Client: Which surface does this minibinder cover? Its target is a lipid/polyisoprenoid-binding YceI-like domain-containing protein from an unclassified Bdellovibrio.

Target sequence: MKFFAALFITTALSAGAFAQSVTVDVILNPMGDFKAKTGAVTGQALIKGDEVSAENIVVDLRTLKTGVELRDKHTQKHLDTSAFPEAVLVSATGKAGKGKGKIKIKGVEKDIEGTYKVEGKTLQANFKLTLSDFGITDISYMGVGVEDEVTLNVAIPVK

Starting binder, 64 residues: QRHYTLEDLAAIAVYYLFAPEKAGDEEAARAFIEAYKERNPEYFADRDAYIRLYLEAERELRGQ

The two are predicted to dock like this:
């Protein structure tokens, strides 16, 4: 306890680490909301002229955190992460702040569309998913359910 | 303001479980109670039902 101050002085350096992330905004019924978050994202976007593209962006769903341990367990169960541990953006292209792509969750591929912006070396994208499209249904606990539409907020590096 | 029925208290316990960051918002709590009872009438069908709901919600709150 007495000498820890000296150790903390030597740790002031931040090496400009980039944190890839996914945040899922979840709306509850009849009321409420929460966020599910993970930094376990791999892959990057490419810029070619005024267009962006991405392939094989992988999210480890087993690492999603909601801030409540019981809710984390329910999230893993409803996503069936033991059998389907990953969400994969198979491909996407974008231009002028609008993008289209294809995502695979629980073995199901669906077209998506949304918006993006590039700030420095980071691409930030926003798009909506309909959970029932992926067989993620009947999410209810103690009379509180999950709205079928969720919003994803994604940050990945750009090369 | 303390004019919650026993039924309301059961719904409030669920509210705290699912929206702990808004626990002090009286207006949001009242809106939740109304909507929750409408959506889940079976939990409020009789005294045993909403007492069981309350006890379950309290158990879950203690486990967090």
């Amino acid at each position: 306890m007495k000498f820890f101050a000296a150790l903390f002085i030597t740790t002031a350096l931040s090496a400009g680490a980039f944190a890839q992330s996914v945040t899922v905004d979840v709306i509850l019924n009849p009321m409420g909301d929460f966020k599910a978050k993970t930094g376990a994202v791999t892959g990057q976007a490419l810029i070619k002229g005024d267009e962006v593209s991405a392939e094989n962006i992988v999210v480890d769903l087993r690492t999603l955190k909601t801030g409540v341990e019981l809710r984390d367990k329910h999230t893993q169960k409803h996503l069936d992460t033991s059998a389907f541990p990953e969400a994969v953006l198979v491909s996407a292209t974008g231009k002028a702040g609008k993008g289209k792509g294809k995502i695979k969750i629980k073995g199901v591929e669906k077209d998506i569309e949304g918006t993006y912006k590039v700030e420095g070396k980071t691409l930030q994208a926003n798009f909506k998913l309909t959970l029932s499209d992926f067989g993620i249904t009947d999410i209810s606990y103690m009379g509180v359910g999950v709205e079928d539409e969720v919003t994803l907020n994604v940050a990945i590096p750009v090369k | 303001q303390r004019h919650y029925t026993l039924e309301d208290l059961a719904a409030i316990a669920v509210y705290y479980l699912f929206a702990p960051e808004k626990a002090g918002d009286e207006e949001a709590a009242r809106a939740f109670i109304e909507a929750y009872k409408e959506r889940n009438p079976e939990y409020f069908a009789d005294r045993d039902a909403y007492i069981r709901l309350y006890l379950e919600a309290e158990r879950e709150l203690r486990g967090q």

Consultant: It mainly covers two target loops, one around Pro30 and Met31, the other comprising Tyr141, Met142, Gly143 and Val144. They offer largely hydrophobic side chains, plus backbone available for hydrogen bonds. All structures and binding outcomes here are computed, not measured. Each trial makes one change to the incumbent, the best binder so far.

Client: Assess whether E60K damages binding to the target.

Consultant: It does; predicted binding suffers. Glu60, on the binder's fourth helix, hydrogen-bonds to the target's Tyr141 and rests against it. Lysine keeps the bond but loses the packing, which may explain the decline.

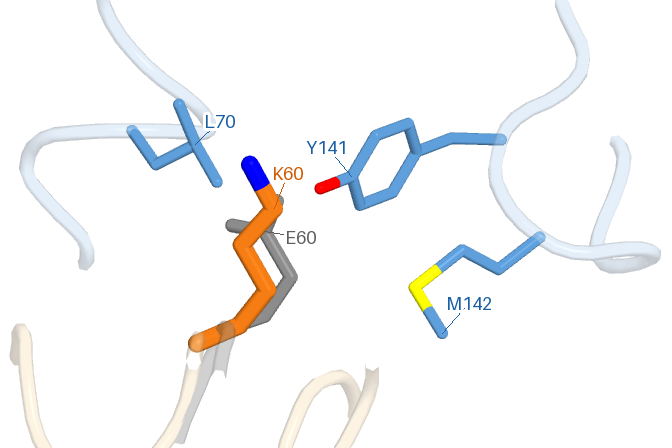
E60K beside target Leu70, Tyr141 and Met142, with the old side chain gray, the new one orange and target residues blue. The close-ups each come from a single predicted structure, whose polar contacts are dashed; only those that persist from model to model count as bonds in the text.

Client: Is the Y43D variant a stronger or weaker binder than the incumbent?

Consultant: Much weaker, by prediction. Tyr43, on the binder's third helix, lies against the target's Met142. The variant has no reliable bound structure, so its contacts are unknown, but a small, charged aspartate is plausibly a poor substitute for an aromatic ring beside methionine.

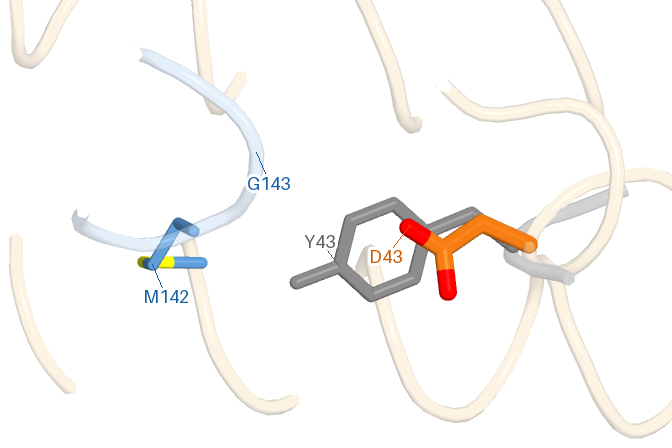
Y43D with target Met142 and Gly143.

Client: Is N40E expected to keep, gain or lose binding?

Consultant: It is expected to lose a great deal. The binder's loop residue Asn40 touches target Gly143 and hydrogen-bonds to its backbone. With glutamate, the binder cannot be placed with confidence. One possible reason is that asparagine's side chain can donate a hydrogen bond, whereas charged glutamate only accepts them.

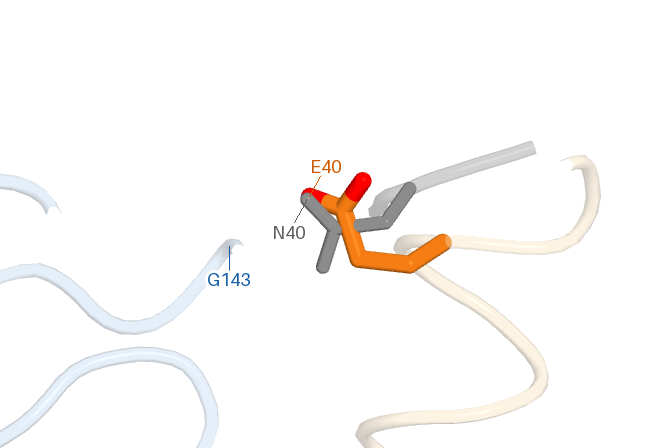
N40E with target Gly143.

Client: Tell me what F18W does to affinity.

Consultant: It leaves predicted affinity about unchanged. Phe18, on the binder's first helix, contacts target Tyr141 and Val144. Tryptophan keeps both, reaches the target's Leu28, Phe34 and Arg71, and makes a backbone hydrogen bond to that arginine. The wider footprint brings no clear benefit, so phenylalanine stays.

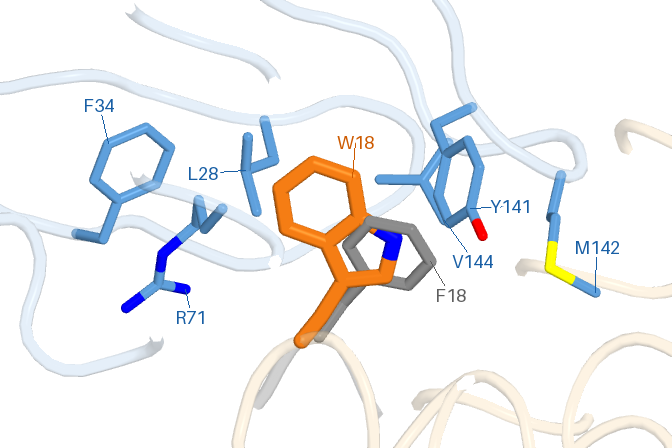
F18W among target Leu28, Phe34, Arg71, Tyr141 and Val144.

Client: Characterise the binding outcome of E56D.

Consultant: Essentially unchanged binding is predicted. Glu56, on the binder's fourth helix, leans on target Met142, which the shorter aspartate only grazes. Meanwhile, binder Arg39 gains a hydrogen bond to the backbone of target Gly143, perhaps compensating. The incumbent stands.

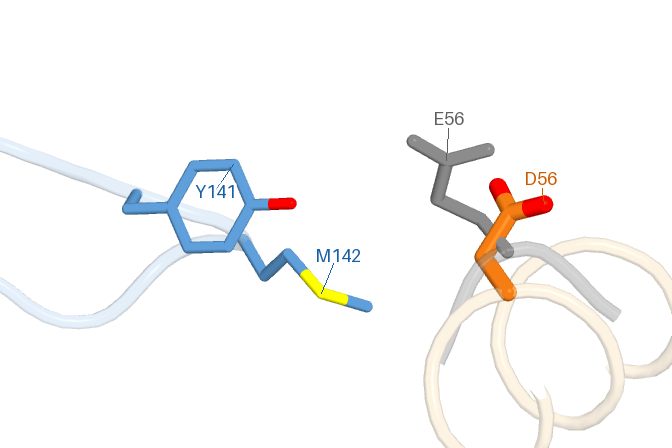
E56D with target Tyr141 and Met142.

Client: Does R39A damage binding?

Consultant: It doesn't; predicted binding improves, and this becomes the incumbent. Arg39, on the binder's second helix, hydrogen-bonds to target Asn29 and contacts both it and Pro30. Alanine retains only the proline contact. The contacts alone don't explain the gain, though holding a long, charged side chain in place may cost more than its hydrogen bond repays.

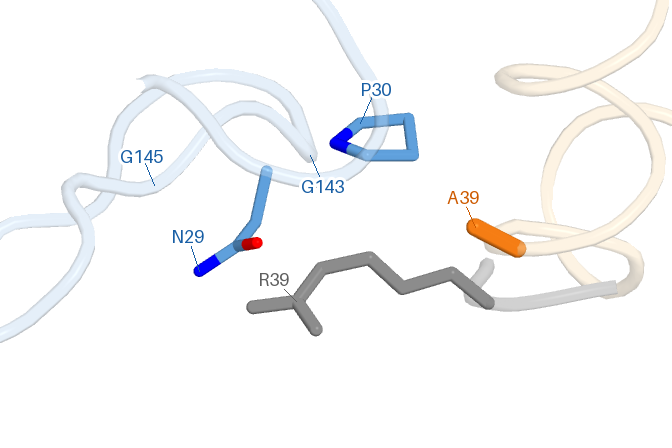
R39A with target Asn29, Pro30, Gly143 and Gly145.

Client: Does A19F make a stronger or weaker binder than that incumbent?

Consultant: Stronger, by prediction, and it is carried forward. Ala19, in a binder loop, has no consistent contact with the target. Phenylalanine reaches target Leu28 and Gly32. Its ring probably helps by covering a hydrophobic side chain and the accessible backbone of a glycine.

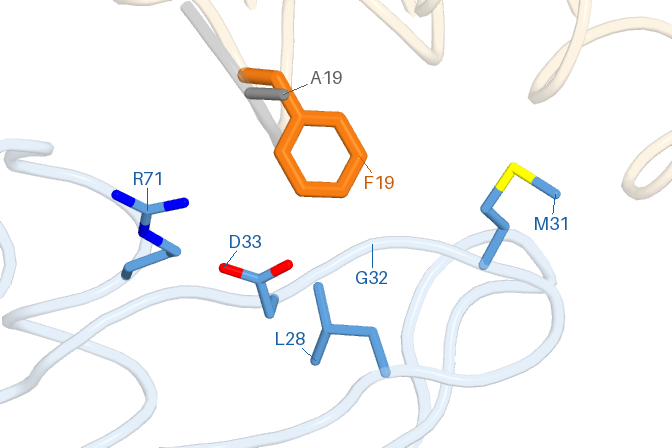
A19F with target Leu28, Met31, Gly32, Asp33 and Arg71.

Client: Should I expect F18L to keep, gain or lose binding?

Consultant: A gain is expected, so leucine joins the incumbent. In this design, either residue contacts target Tyr141 and Val144 and makes a backbone hydrogen bond to target Arg71. What differs is that the binder's neighbouring Leu17 now meets Tyr141 too. The smaller side chain may let the first helix settle more snugly.

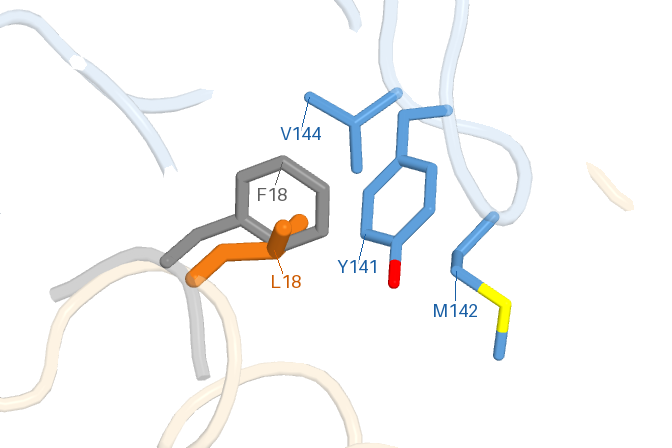
F18L with target Tyr141, Met142 and Val144.

Client: What does L17R do to affinity?

Consultant: It lowers predicted affinity sharply. Leu17, on the binder's first helix, sits against target Leu70 and Tyr141. Arginine touches both and adds a hydrogen bond to the tyrosine. Placing a charge among these largely hydrophobic groups probably costs far more than that bond returns.

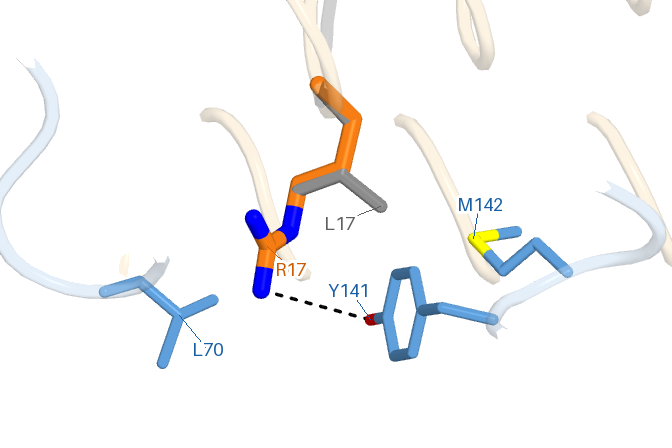
L17R with target Leu70, Tyr141 and Met142.

Client: Characterise the outcome of Q64I.

Consultant: Modelled binding is about the same, and the change is not kept. Gln64, the binder's last residue, touches target Leu70, while isoleucine finds no lasting partner despite being hydrophobic. This suggests that the terminal contact contributes little.

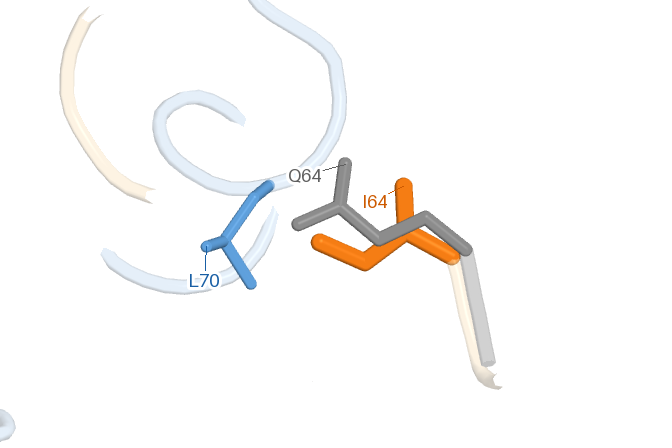
Q64I with target Leu70.

Client: Assess whether N40H damages binding.

Consultant: It doesn't; computed binding improves, giving a new incumbent. Like asparagine, histidine touches target Gly143 and hydrogen-bonds to its backbone. Both can donate a hydrogen bond, unlike the glutamate tried earlier. Elsewhere, binder Phe32 gains contact with target Met31, while binder Tyr43 leaves target Met142. The benefit may therefore come from a subtly different seating.

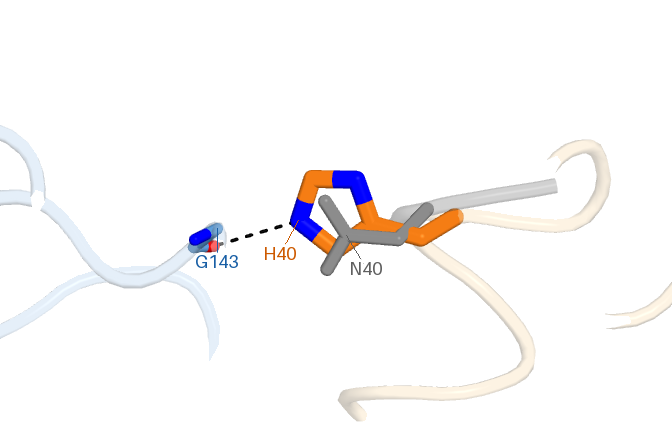
N40H with target Gly143.

Client: Is the H3N variant stronger or weaker than the incumbent?

Consultant: Neither; it is predicted to be about on par, so histidine stays. Neither residue engages the target steadily from this loop near the binder's start. A contact appears between binder Glu21 and target Val68, without evident benefit.

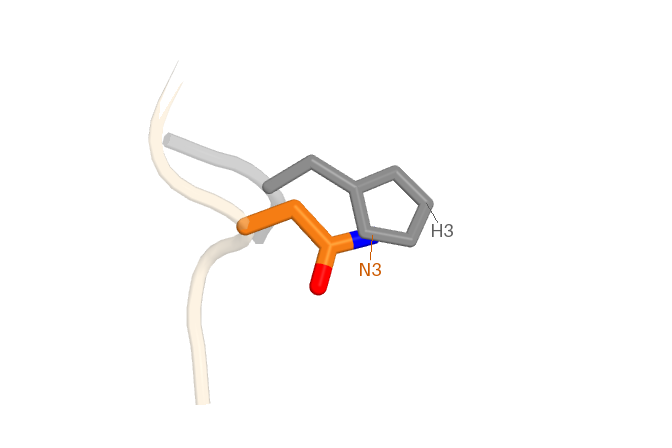
H3N, with no target residue close enough to be drawn.

Client: Is P20I likely to keep, gain or lose binding?

Consultant: It is predicted to lose heavily. The binder's Pro20 rests on target Val68, and the isoleucine variant has no trustworthy bound arrangement. Proline restricts the backbone, so it may shape the loop that also presents binder Phe19, a job that hydrophobicity alone cannot do.

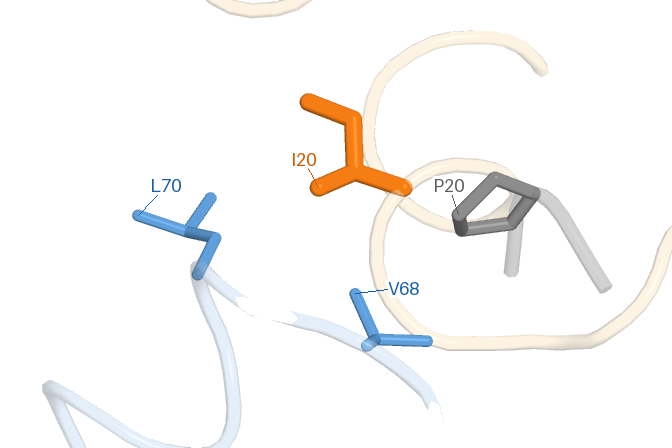
P20I, with the variant laid onto the earlier design's pose, beside target Val68 and Leu70.

Client: Tell me what G63R does to affinity.

Consultant: It leaves computed affinity roughly where it is, and the incumbent holds. At the end of the binder's fourth helix, neither glycine nor arginine makes a persistent target contact. Binder Glu21 again picks up target Val68, with no clear effect.

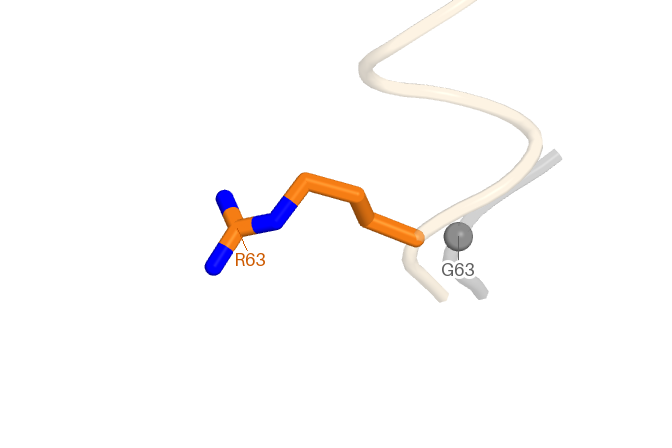
G63R, with no target residue near enough to be drawn.

Client: How would you characterise the outcome of L53Y?

Consultant: Severely impaired binding is predicted. Leu53, on the binder's fourth helix, only brushes target Met142, whereas tyrosine packs against it, as does binder Ala57 in this variant. Binder Glu21 also gains target Val68, and binder Leu61 makes a backbone hydrogen bond to target His74. However, the binder's Leu17 and Leu18 both lose target Tyr141, and its Glu56 loses target Met142. The bulky ring seems to shift the binder, trading valuable contacts for poorer ones.

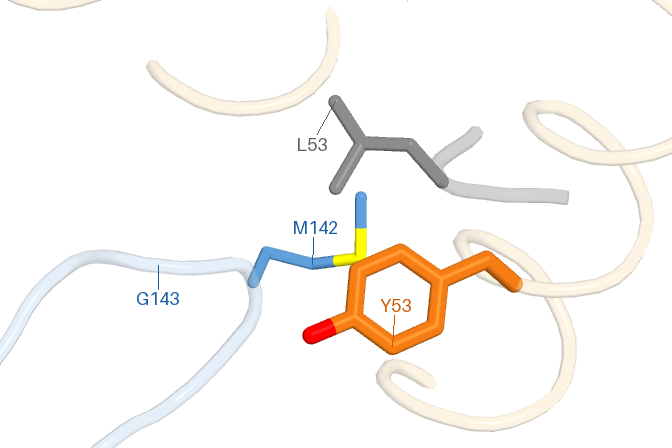
L53Y, with the old binder laid onto the new pose, beside target Met142 and Gly143.

Client: Does E60R damage binding?

Consultant: It doesn't; predicted binding is stable, and glutamate is retained. Arginine preserves both the hydrogen bond and the packing with target Tyr141, and also reaches target Met142. Lysine, in the starting design, loses that packing and fares worse, so contact with the ring may matter more here than the sign of the charge.

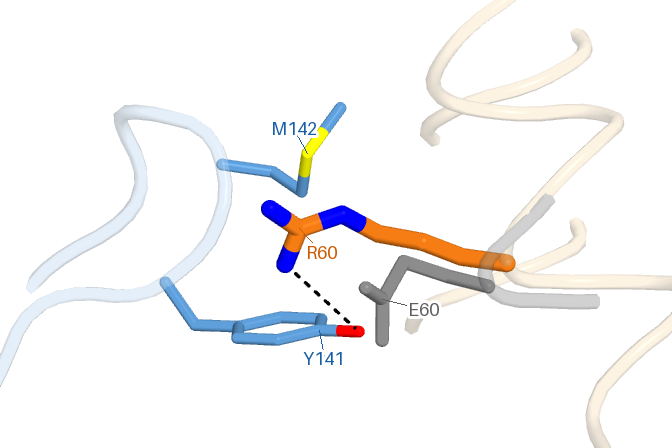
E60R with target Tyr141 and Met142.

Client: Is the F19N variant a stronger or weaker binder than the incumbent?

Consultant: Far weaker, by prediction. The binder's Phe19 covers target Leu28 and Gly32, but asparagine merely skims target Asp33. Binder Lys22 also loses its hydrogen bond to that aspartate's backbone. With both alanine and asparagine faring worse than phenylalanine, this position appears to want a large hydrophobic group.

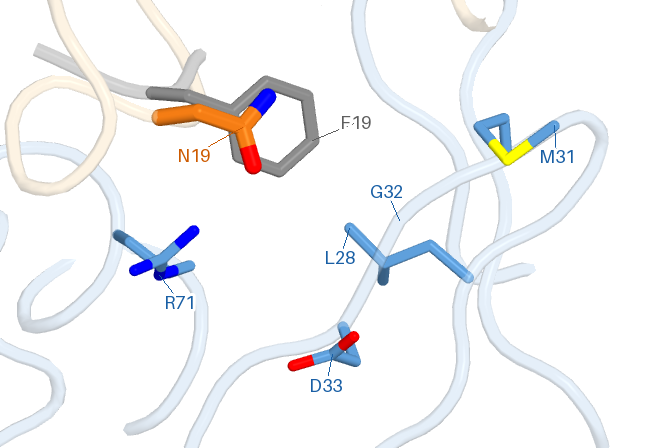
F19N with target Leu28, Met31, Gly32, Asp33 and Arg71.

Client: Which design is best overall?

Consultant: The one carrying R39A, A19F, F18L and N40H. It is predicted to bind far better than the starting design, and its interface is modelled with confidence.

Final binder: QRHYTLEDLAAIAVYYLLFPEKAGDEEAARAFIEAYKEAHPEYFADRDAYIRLYLEAERELRGQ

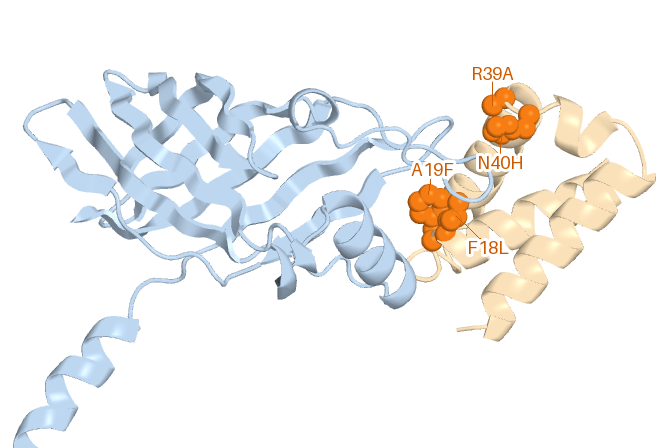
The whole final complex, with the target pale blue, the binder pale orange and side chains that differ from the start as orange spheres.

Client: What does this target want from a binder?

Consultant: The predictions favor a hydrophobic run at binder positions 17 to 20. Leucine at 17 meets target Leu70, Tyr141 and Met142; leucine at 18 meets target Tyr141 and Val144; phenylalanine at 19 covers target Leu28 and Gly32; and proline at 20 rests on target Val68. They also favor a small residue at binder position 39 beside target Pro30, a hydrogen-bond donor such as histidine at 40 for the backbone of target Gly143, and tyrosine kept at 43. Binder position 60 accepts glutamate or arginine, which both bond to and pack against target Tyr141.

The final model also has binder Phe32, Ala35 and Tyr36 against the two target loops, and salt bridges from binder Glu21 and Lys22 to target Arg71 and Asp33 respectively, though no trial changes those positions.

The predictions argue against arginine at binder position 17, small or polar residues at 19, replacing the proline at 20, acidic residues at 40 or 43, and a bulky ring at 53. Added contacts alone are a poor guide, especially when they displace the binder's leucines from target Tyr141.